# Mutations in a minibinder against a DinB family protein

The target was a DinB family protein from a Saprospiraceae bacterium.

Target sequence: MKKLILICCIGCTYLVHAQEKTFYTDLDGLVSRNQQQLVGLAQAFSEDQMNWRPAERIRSTGEALWHVAAANYFFMMSMGAKIPEDVDLVNMEKITGKANIVDAVEKSFAFLHDQVNMDKDADLNEVIKLSFGDFTRRSLLMLILEHSGEHKGQLIAYARSNGVVPPWSE

Starting binder: NEARLFYMHGLAFVAADLGDSAMDAAIRDLEDLKNDPDIDKDDVKDVVRFWLKQTASASDEHRDAMRQVLAEL

Structure prediction before any mutation:
Amino acid sequence: MKKLILICCIGCTYLVHAQEKTFYTDLDGLVSRNQQQLVGLAQAFSEDQMNWRPAERIRSTGEALWHVAAANYFFMMSMGAKIPEDVDLVNMEKITGKANIVDAVEKSFAFLHDQVNMDKDADLNEVIKLSFGDFTRRSLLMLILEHSGEHKGQLIAYARSNGVVPPWSE
Amino acid sequence: NEARLFYMHGLAFVAADLGDSAMDAAIRDLEDLKNDPDIDKDDVKDVVRFWLKQTASASDEHRDAMRQVLAEL
């Protein structure tokens, strides 16, 4: 009876760990799709279209793109990651030029993937306390996915409004 | 203090996207920053100015609260 209970406890530990690995694999796949689509959108807009905005108090194309980049760094910092020394969140709004905007998006997602891979054994049930609420590590990772997807939808609408076809639709 | 100021700058990117209750909480953090005697007032002014740029679509009430914090510095 004690040996059977021990084997069951060991088996449950392996099953829980396997389910956490599946979460990270699924998250990585979905985040990578958002990254690929956001980079593709950034490349499909012209230089002039980076400055286009639907209204004065709404972010332009370029502003929405580097905003995703900045938010990626913020969410990872909120989970304890150290932002690279060459990233200047305060001055990201001054990034101009299509090539620089594409680079900022790519670098932020590369940082995100690196941090998630380094923390893949971290407890997804860990509660992280932020000024706007308490989140599990799992829910913050899901929020990163949701946030980049939200702005991807925004940028699809911008592309269509400017006669730009999203590259995955071609 | 550098870490706190860095966090406060970063919070401007997401608070308005997360809704009014997140903005309320974020503005309370901004008030706490203003009232902290160990933090340079010029650094707080820079944070508030950054917020006003990054939250342009925020409610007039929230934007007025940010302007009030700046005026008190």

All structures here were predicted, and every binding outcome was computed from them rather than measured.

1. Scoring Phe13→Glu with Ala22→Thr suggested about the same binding. In the binder's first helix, Phe13 had rested on target Trp66, Ala70 and Leu89. Glutamate kept Ala70 and hydrogen-bonded to target His67, perhaps offsetting the lost packing. In the second helix, Thr22 met target Phe132 as alanine had. The starting binder remained the working design.

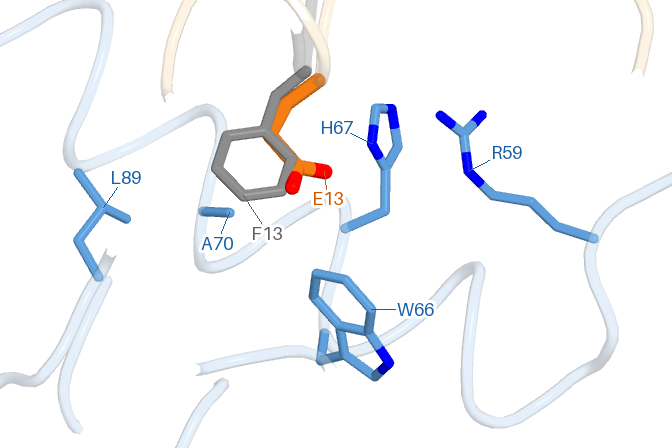
Phe13→Glu near target Trp66, His67, Ala70 and Leu89, with the old side chain gray, the new one orange and target residues blue. The close-ups each come from a single predicted structure, whose polar contacts are dashed; a bond that most other predictions lack is treated as absent in the text.

2. On this prediction, Leu11→Glu with Asp60→Gly would make binding little different. Glutamate retained Leu11's contacts with target Phe74 and Phe132, presumably through its methylene groups, and added a hydrogen bond to target Ser131. Position 60, in the fourth helix, had no lasting target contact either way. Neither mutation was kept.

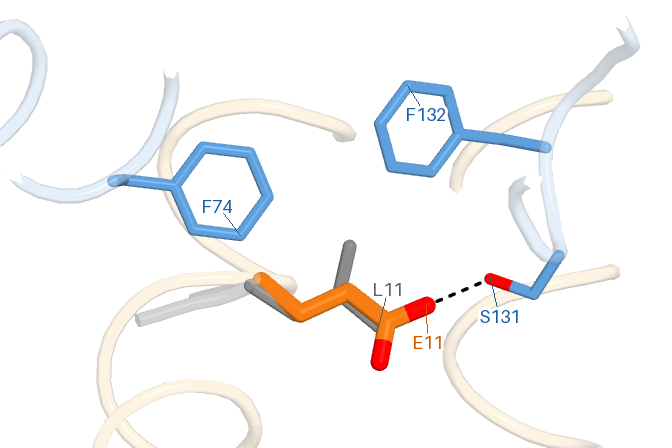
Leu11→Glu beside target Phe74, Ser131 and Phe132.

3. Ala22→Val and Gln54→Asp in the binder left predicted binding much as it was. Valine preserved the contact with target Phe132. In the third helix, Asp54 gave up glutamine's hydrogen bond to target Glu93 and only grazed target Arg59, suggesting that this bond was dispensable. The working design stood.

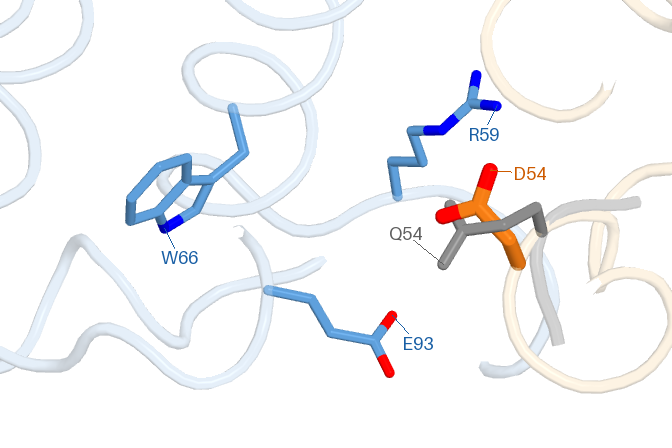
Gln54→Asp near target Arg59, Trp66 and Glu93.

4. Scoring Phe6→Met with Val14→Ala suggested essentially unchanged binding. Methionine held target Met77 and Leu89 but lost Ile83. Ala14 stayed against target Phe74 and Phe75, exchanging Ala71 for Phe132. Both first-helix sites apparently tolerated smaller nonpolar side chains, but the candidate was not adopted.

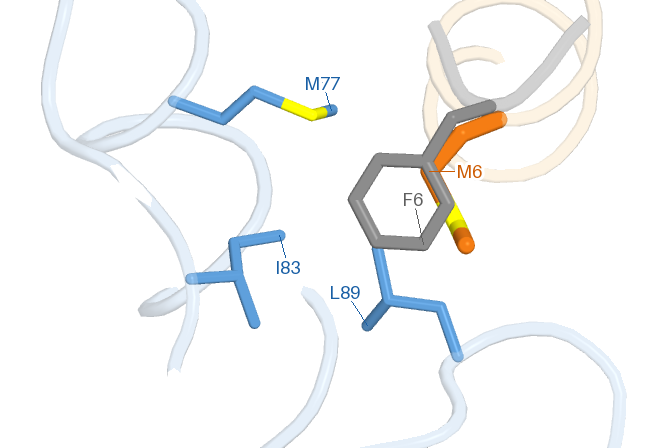
Phe6→Met beside target Met77, Ile83 and Leu89.

5. On this prediction, Val14→Asp with Ala58→Pro would make binding far weaker. The candidate could not be placed reliably and was dropped. Val14 had sat among target Ala71, Phe74 and Phe75, where a carboxylate would probably shed water without finding a polar partner. Proline might also have strained the binder loop where Ala58 had brushed target Arg57.

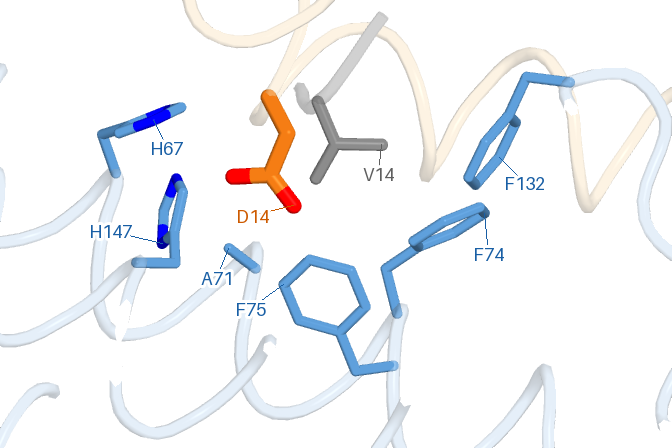
Val14→Asp, laid onto the earlier design's pose, near target Ala71, Phe74 and Phe75.

6. Ala3→Glu and Phe13→Lys in the binder left predicted binding about level, and were not retained. Position 3 had no persistent target contact before or after. Lys13 lost target Trp66 but lay against Ala70 and Val90, hydrogen-bonded to the target backbone at Leu89 and Val90, and formed a salt bridge with target Glu93. Having accepted either charge, this site seemed able to trade aromatic packing for polar bonds.

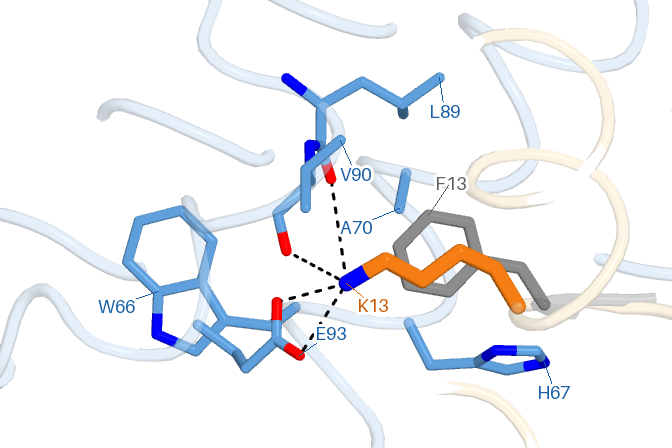
Phe13→Lys near target Ala70, Leu89, Val90 and Glu93.

7. Scoring His9→Trp with Asp17→Thr suggested poorer binding. Tryptophan touched target Val90 as histidine had. Asp17, in the first helix, had hydrogen-bonded to target His67, His147 and His151, whereas threonine merely skimmed His147 and Glu150. Losing those bonds without compensation was the likelier cause, although the mutations were not separated. Both were discarded.

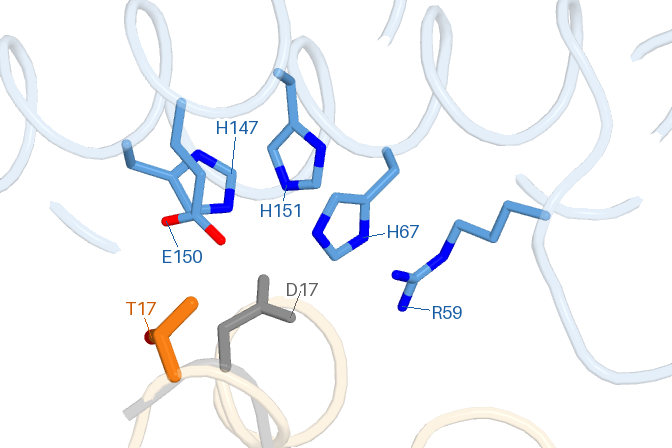
Asp17→Thr facing target His67, His147, Glu150 and His151.

8. On this prediction, Gly10→Lys with Val14→Glu would make binding much weaker. No dependable arrangement of the complex emerged, and the pair was set aside. Gly10 had lain just within reach of target Phe74, so lysine may have lacked room. Glutamate, like aspartate earlier, probably suited Val14's nonpolar surroundings poorly.

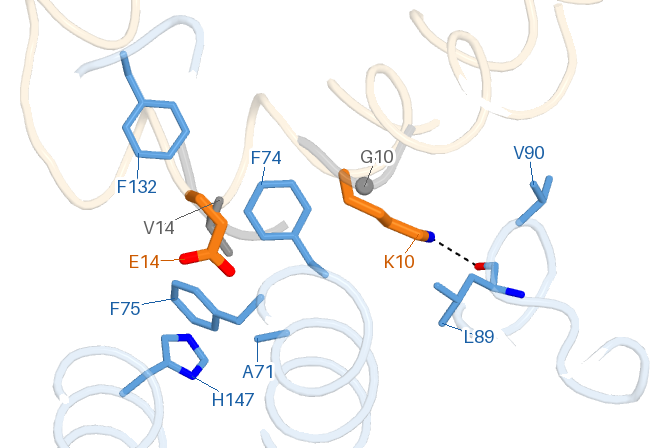
Val14→Glu and Gly10→Lys near target Ala71, Phe74, Phe75 and Leu89.

9. Tyr7→Arg and Leu18→Lys in the binder weakened predicted binding. Arginine kept target Met77 but lost tyrosine's packing against Phe74 and its hydrogen bond to Ser131. Lys18 left target Phe132 and Leu143 for salt bridges with Glu146 and Glu150. The new ion pairs apparently did not repay the nonpolar contact lost at these first-helix sites, so the working design stayed.

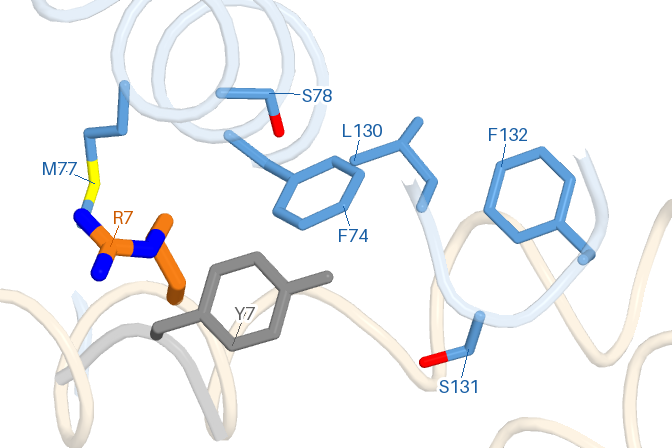
Tyr7→Arg near target Phe74, Met77 and Ser131.

10. Scoring Phe6→His with Ala58→Leu suggested little change in binding. Histidine only lightly touched target Met77, Ile83, Leu89 and Val90, and Leu58 lost alanine's faint contact with target Arg57. Elsewhere, binder Tyr7 lost its bond to target Ser131, while binder Ala25 settled against that serine. Close packing at position 6 thus seemed optional. The candidate was not kept.

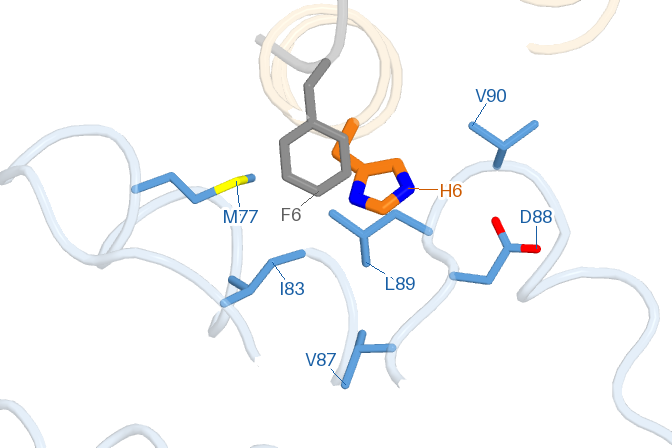
Phe6→His beside target Met77, Ile83, Leu89 and Val90.

11. On this prediction, Leu11→Val with Asp17→Asn would leave binding roughly the same. Valine retained target Phe132 but not Phe74. Asparagine abandoned the target histidines and lay against Leu143. The binder shifted, bringing its Phe13 onto target Ala71 and Phe74 and its Val14 onto target Ser78. This repacking may have compensated for the missing hydrogen bonds. The starting binder was still the working design.

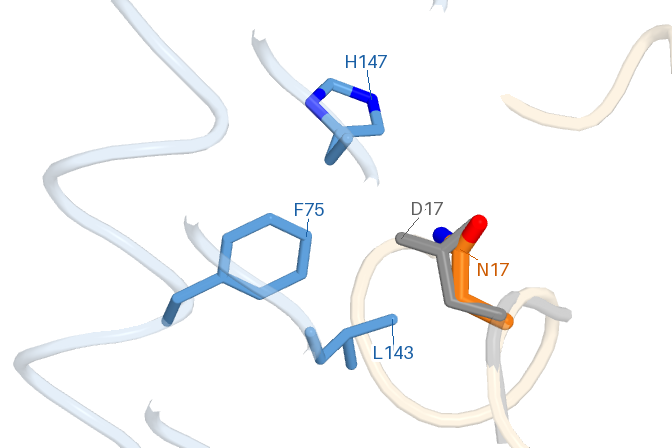
Asp17→Asn, with the old binder laid onto the new pose, near target Phe75, Leu143 and His147.

12. His9→Lys and Leu33→Ile in the binder strengthened predicted binding. Lysine lay against target Val90 as histidine had, and position 33, in the second helix, had no regular target contact in either form. Binder Phe13 newly reached Val90, but the contacts did not clearly explain the gain or assign it to either mutation. Both entered the working design.

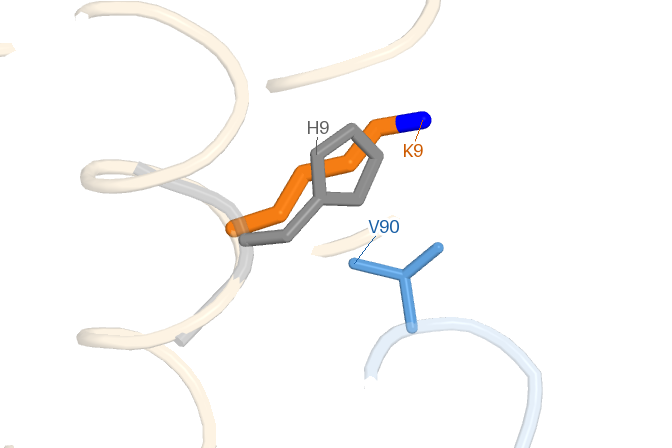
His9→Lys beside target Val90.

13. Scoring Lys9→Leu with Asp17→Met suggested far poorer binding. The candidate lacked a credible pose and was dropped. Lys9 had touched target Val90, while Asp17 had joined the target histidines and, in this working design, formed a salt bridge with target Arg59. Methionine could not reproduce that polar network, a plausible cause, though leucine may have contributed.

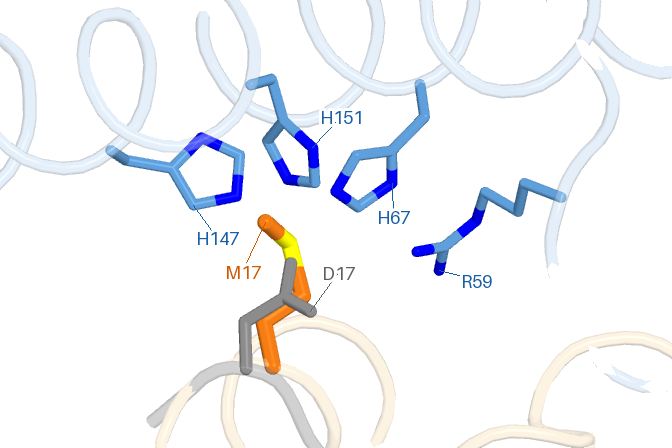
Asp17→Met, laid onto the earlier design's pose, near target Arg59, His67, His147 and His151.

14. On this prediction, Leu11→Glu with Ala22→Ser would make binding far weaker. Glu11 again bonded to target Ser131 and touched Phe132, but this time lost Phe74. Ser22 still met Phe132. Binder Phe13 also lost target Val90, and binder Leu18 lost target Leu143. Since Glu11 had been tolerated in candidate 2, the penalty probably depended on serine or on the changed background. Two polar replacements beside Phe132 may have been too much. Neither was kept.

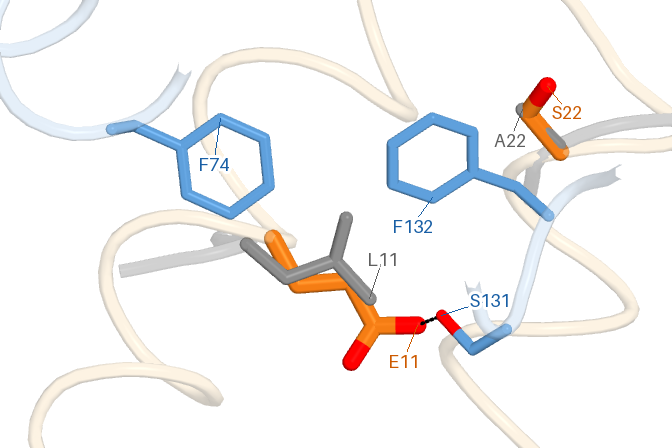
Leu11→Glu and Ala22→Ser near target Phe74, Ser131 and Phe132.

15. Tyr7→Val and Phe50→Ile in the binder greatly weakened predicted binding, leaving the placement uncertain. Tyr7 had rested on target Phe74 and Leu130, and Phe50, in the third helix, on target Val90. The shorter, branched side chains probably could not reach as far as the rings, although their separate effects were unknown. The working design was unchanged.

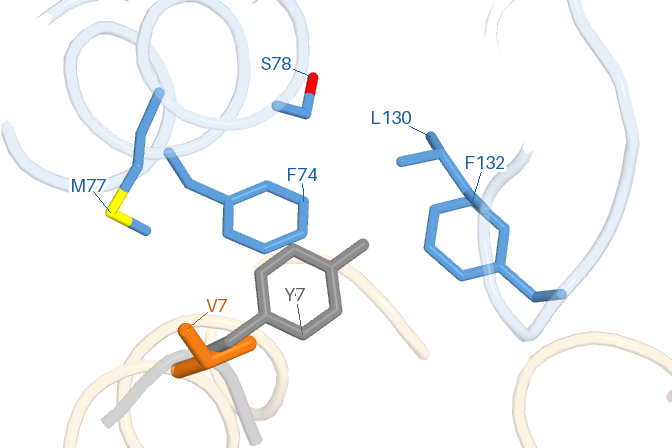
Tyr7→Val near target Phe74, Met77 and Leu130.

16. Scoring Phe6→Trp with Asp29→Ser suggested poorer binding. Of phenylalanine's target partners, Met77, Leu89 and Val90, tryptophan kept only Leu89. In the second helix, Ser29 lost aspartate's hydrogen bond to target Ser131, and binder Phe13 also slipped off Val90. Because histidine had been tolerated at position 6 despite loose packing, tryptophan's bulk or the lost bond seemed the likelier cause. The pair was discarded.

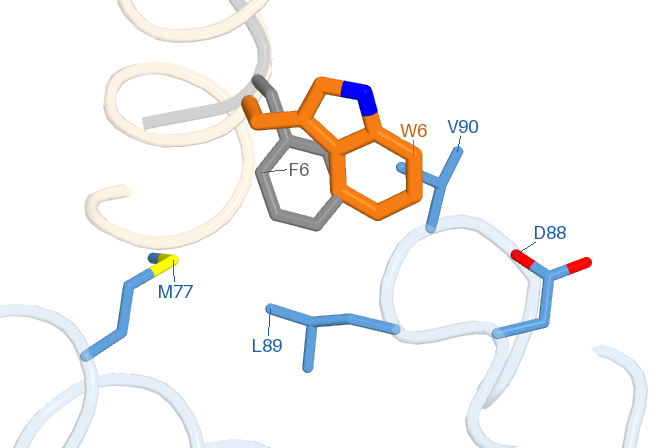
Phe6→Trp beside target Met77, Leu89 and Val90.

17. On this prediction, Ala3→Glu with Trp51→Phe would make binding stronger. Neither position, in the first and third helices respectively, touched the target consistently before or after, so contacts did not explain the result. Glu3 had brought no evident gain in candidate 6, which hinted at an effect of Phe51 on the binder's own fold without isolating it. Both mutations were carried forward.

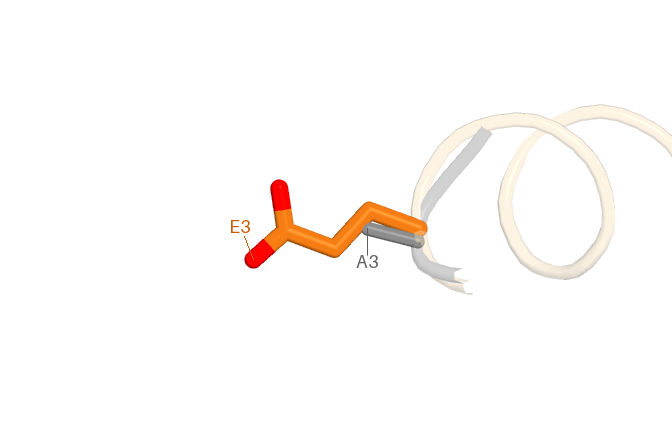
Ala3→Glu, with no target residue close enough to be drawn.

18. Tyr7→Phe and Ala56→Lys in the binder strengthened predicted binding. Tyrosine had touched target Phe74 and hydrogen-bonded to Ser131. Phenylalanine gave up that bond but nestled among target Phe74, Ser78, Leu130 and Phe132. Lys56, in a loop, kept alanine's backbone hydrogen bond to target Arg57. Removing the hydroxyl plausibly let the ring settle more fully into a largely nonpolar site, though lysine could have shared the credit. Both were retained.

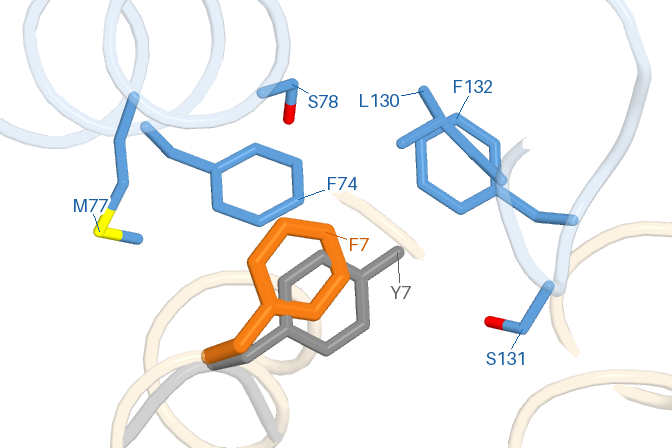
Tyr7→Phe among target Phe74, Ser78, Leu130, Ser131 and Phe132.

This last candidate was the best overall, combining Ala3→Glu, Tyr7→Phe, His9→Lys, Leu33→Ile, Trp51→Phe and Ala56→Lys. Its interface was modelled with confidence, and its predicted binding was far better than the starting binder's.

Final binder: NEERLFFMKGLAFVAADLGDSAMDAAIRDLEDIKNDPDIDKDDVKDVVRFFLKQTKSASDEHRDAMRQVLAEL

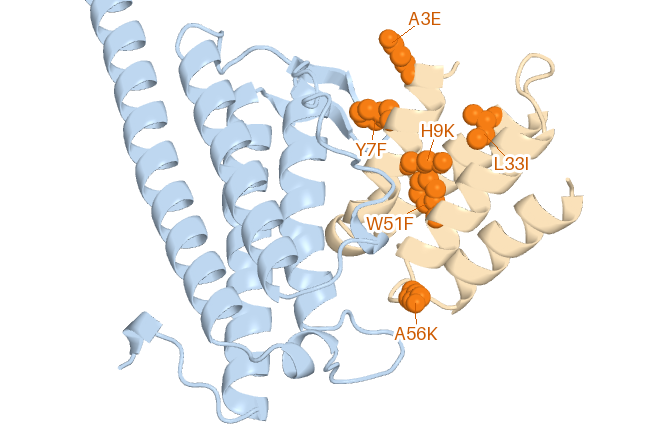
The final complex, with the target pale blue, the binder pale orange and side chains that differ from the start shown as orange spheres.

The predictions favored a binder whose first helix laid nonpolar side chains across target Phe74, Phe75 and Phe132. That meant an aromatic ring at binder position 7, preferably phenylalanine, a small nonpolar residue at 14, and leucine at 11 and 18. They also favored Asp17 facing target Arg59, His67, His147 and His151. Asparagine was tolerated there only in a shifted pose.

Around this core, the favored design set binder Phe6, Lys9 and Phe50 against target Val90, Asp29 against target Ser131, and Lys53 against target Glu93. Binder position 13 tolerated either charge, with new polar contacts forming, and position 6 accepted methionine or histidine.

The predictions argued against acids at binder position 14, threonine or methionine at 17, loss of the ring at 7, and paired polar replacements around target Phe132. Lysine at 10 or 18, tryptophan at 6, serine at 29, isoleucine at 50 and proline at 58 also warranted caution. Every candidate carried two mutations, so these preferences remained inferences about individual side chains.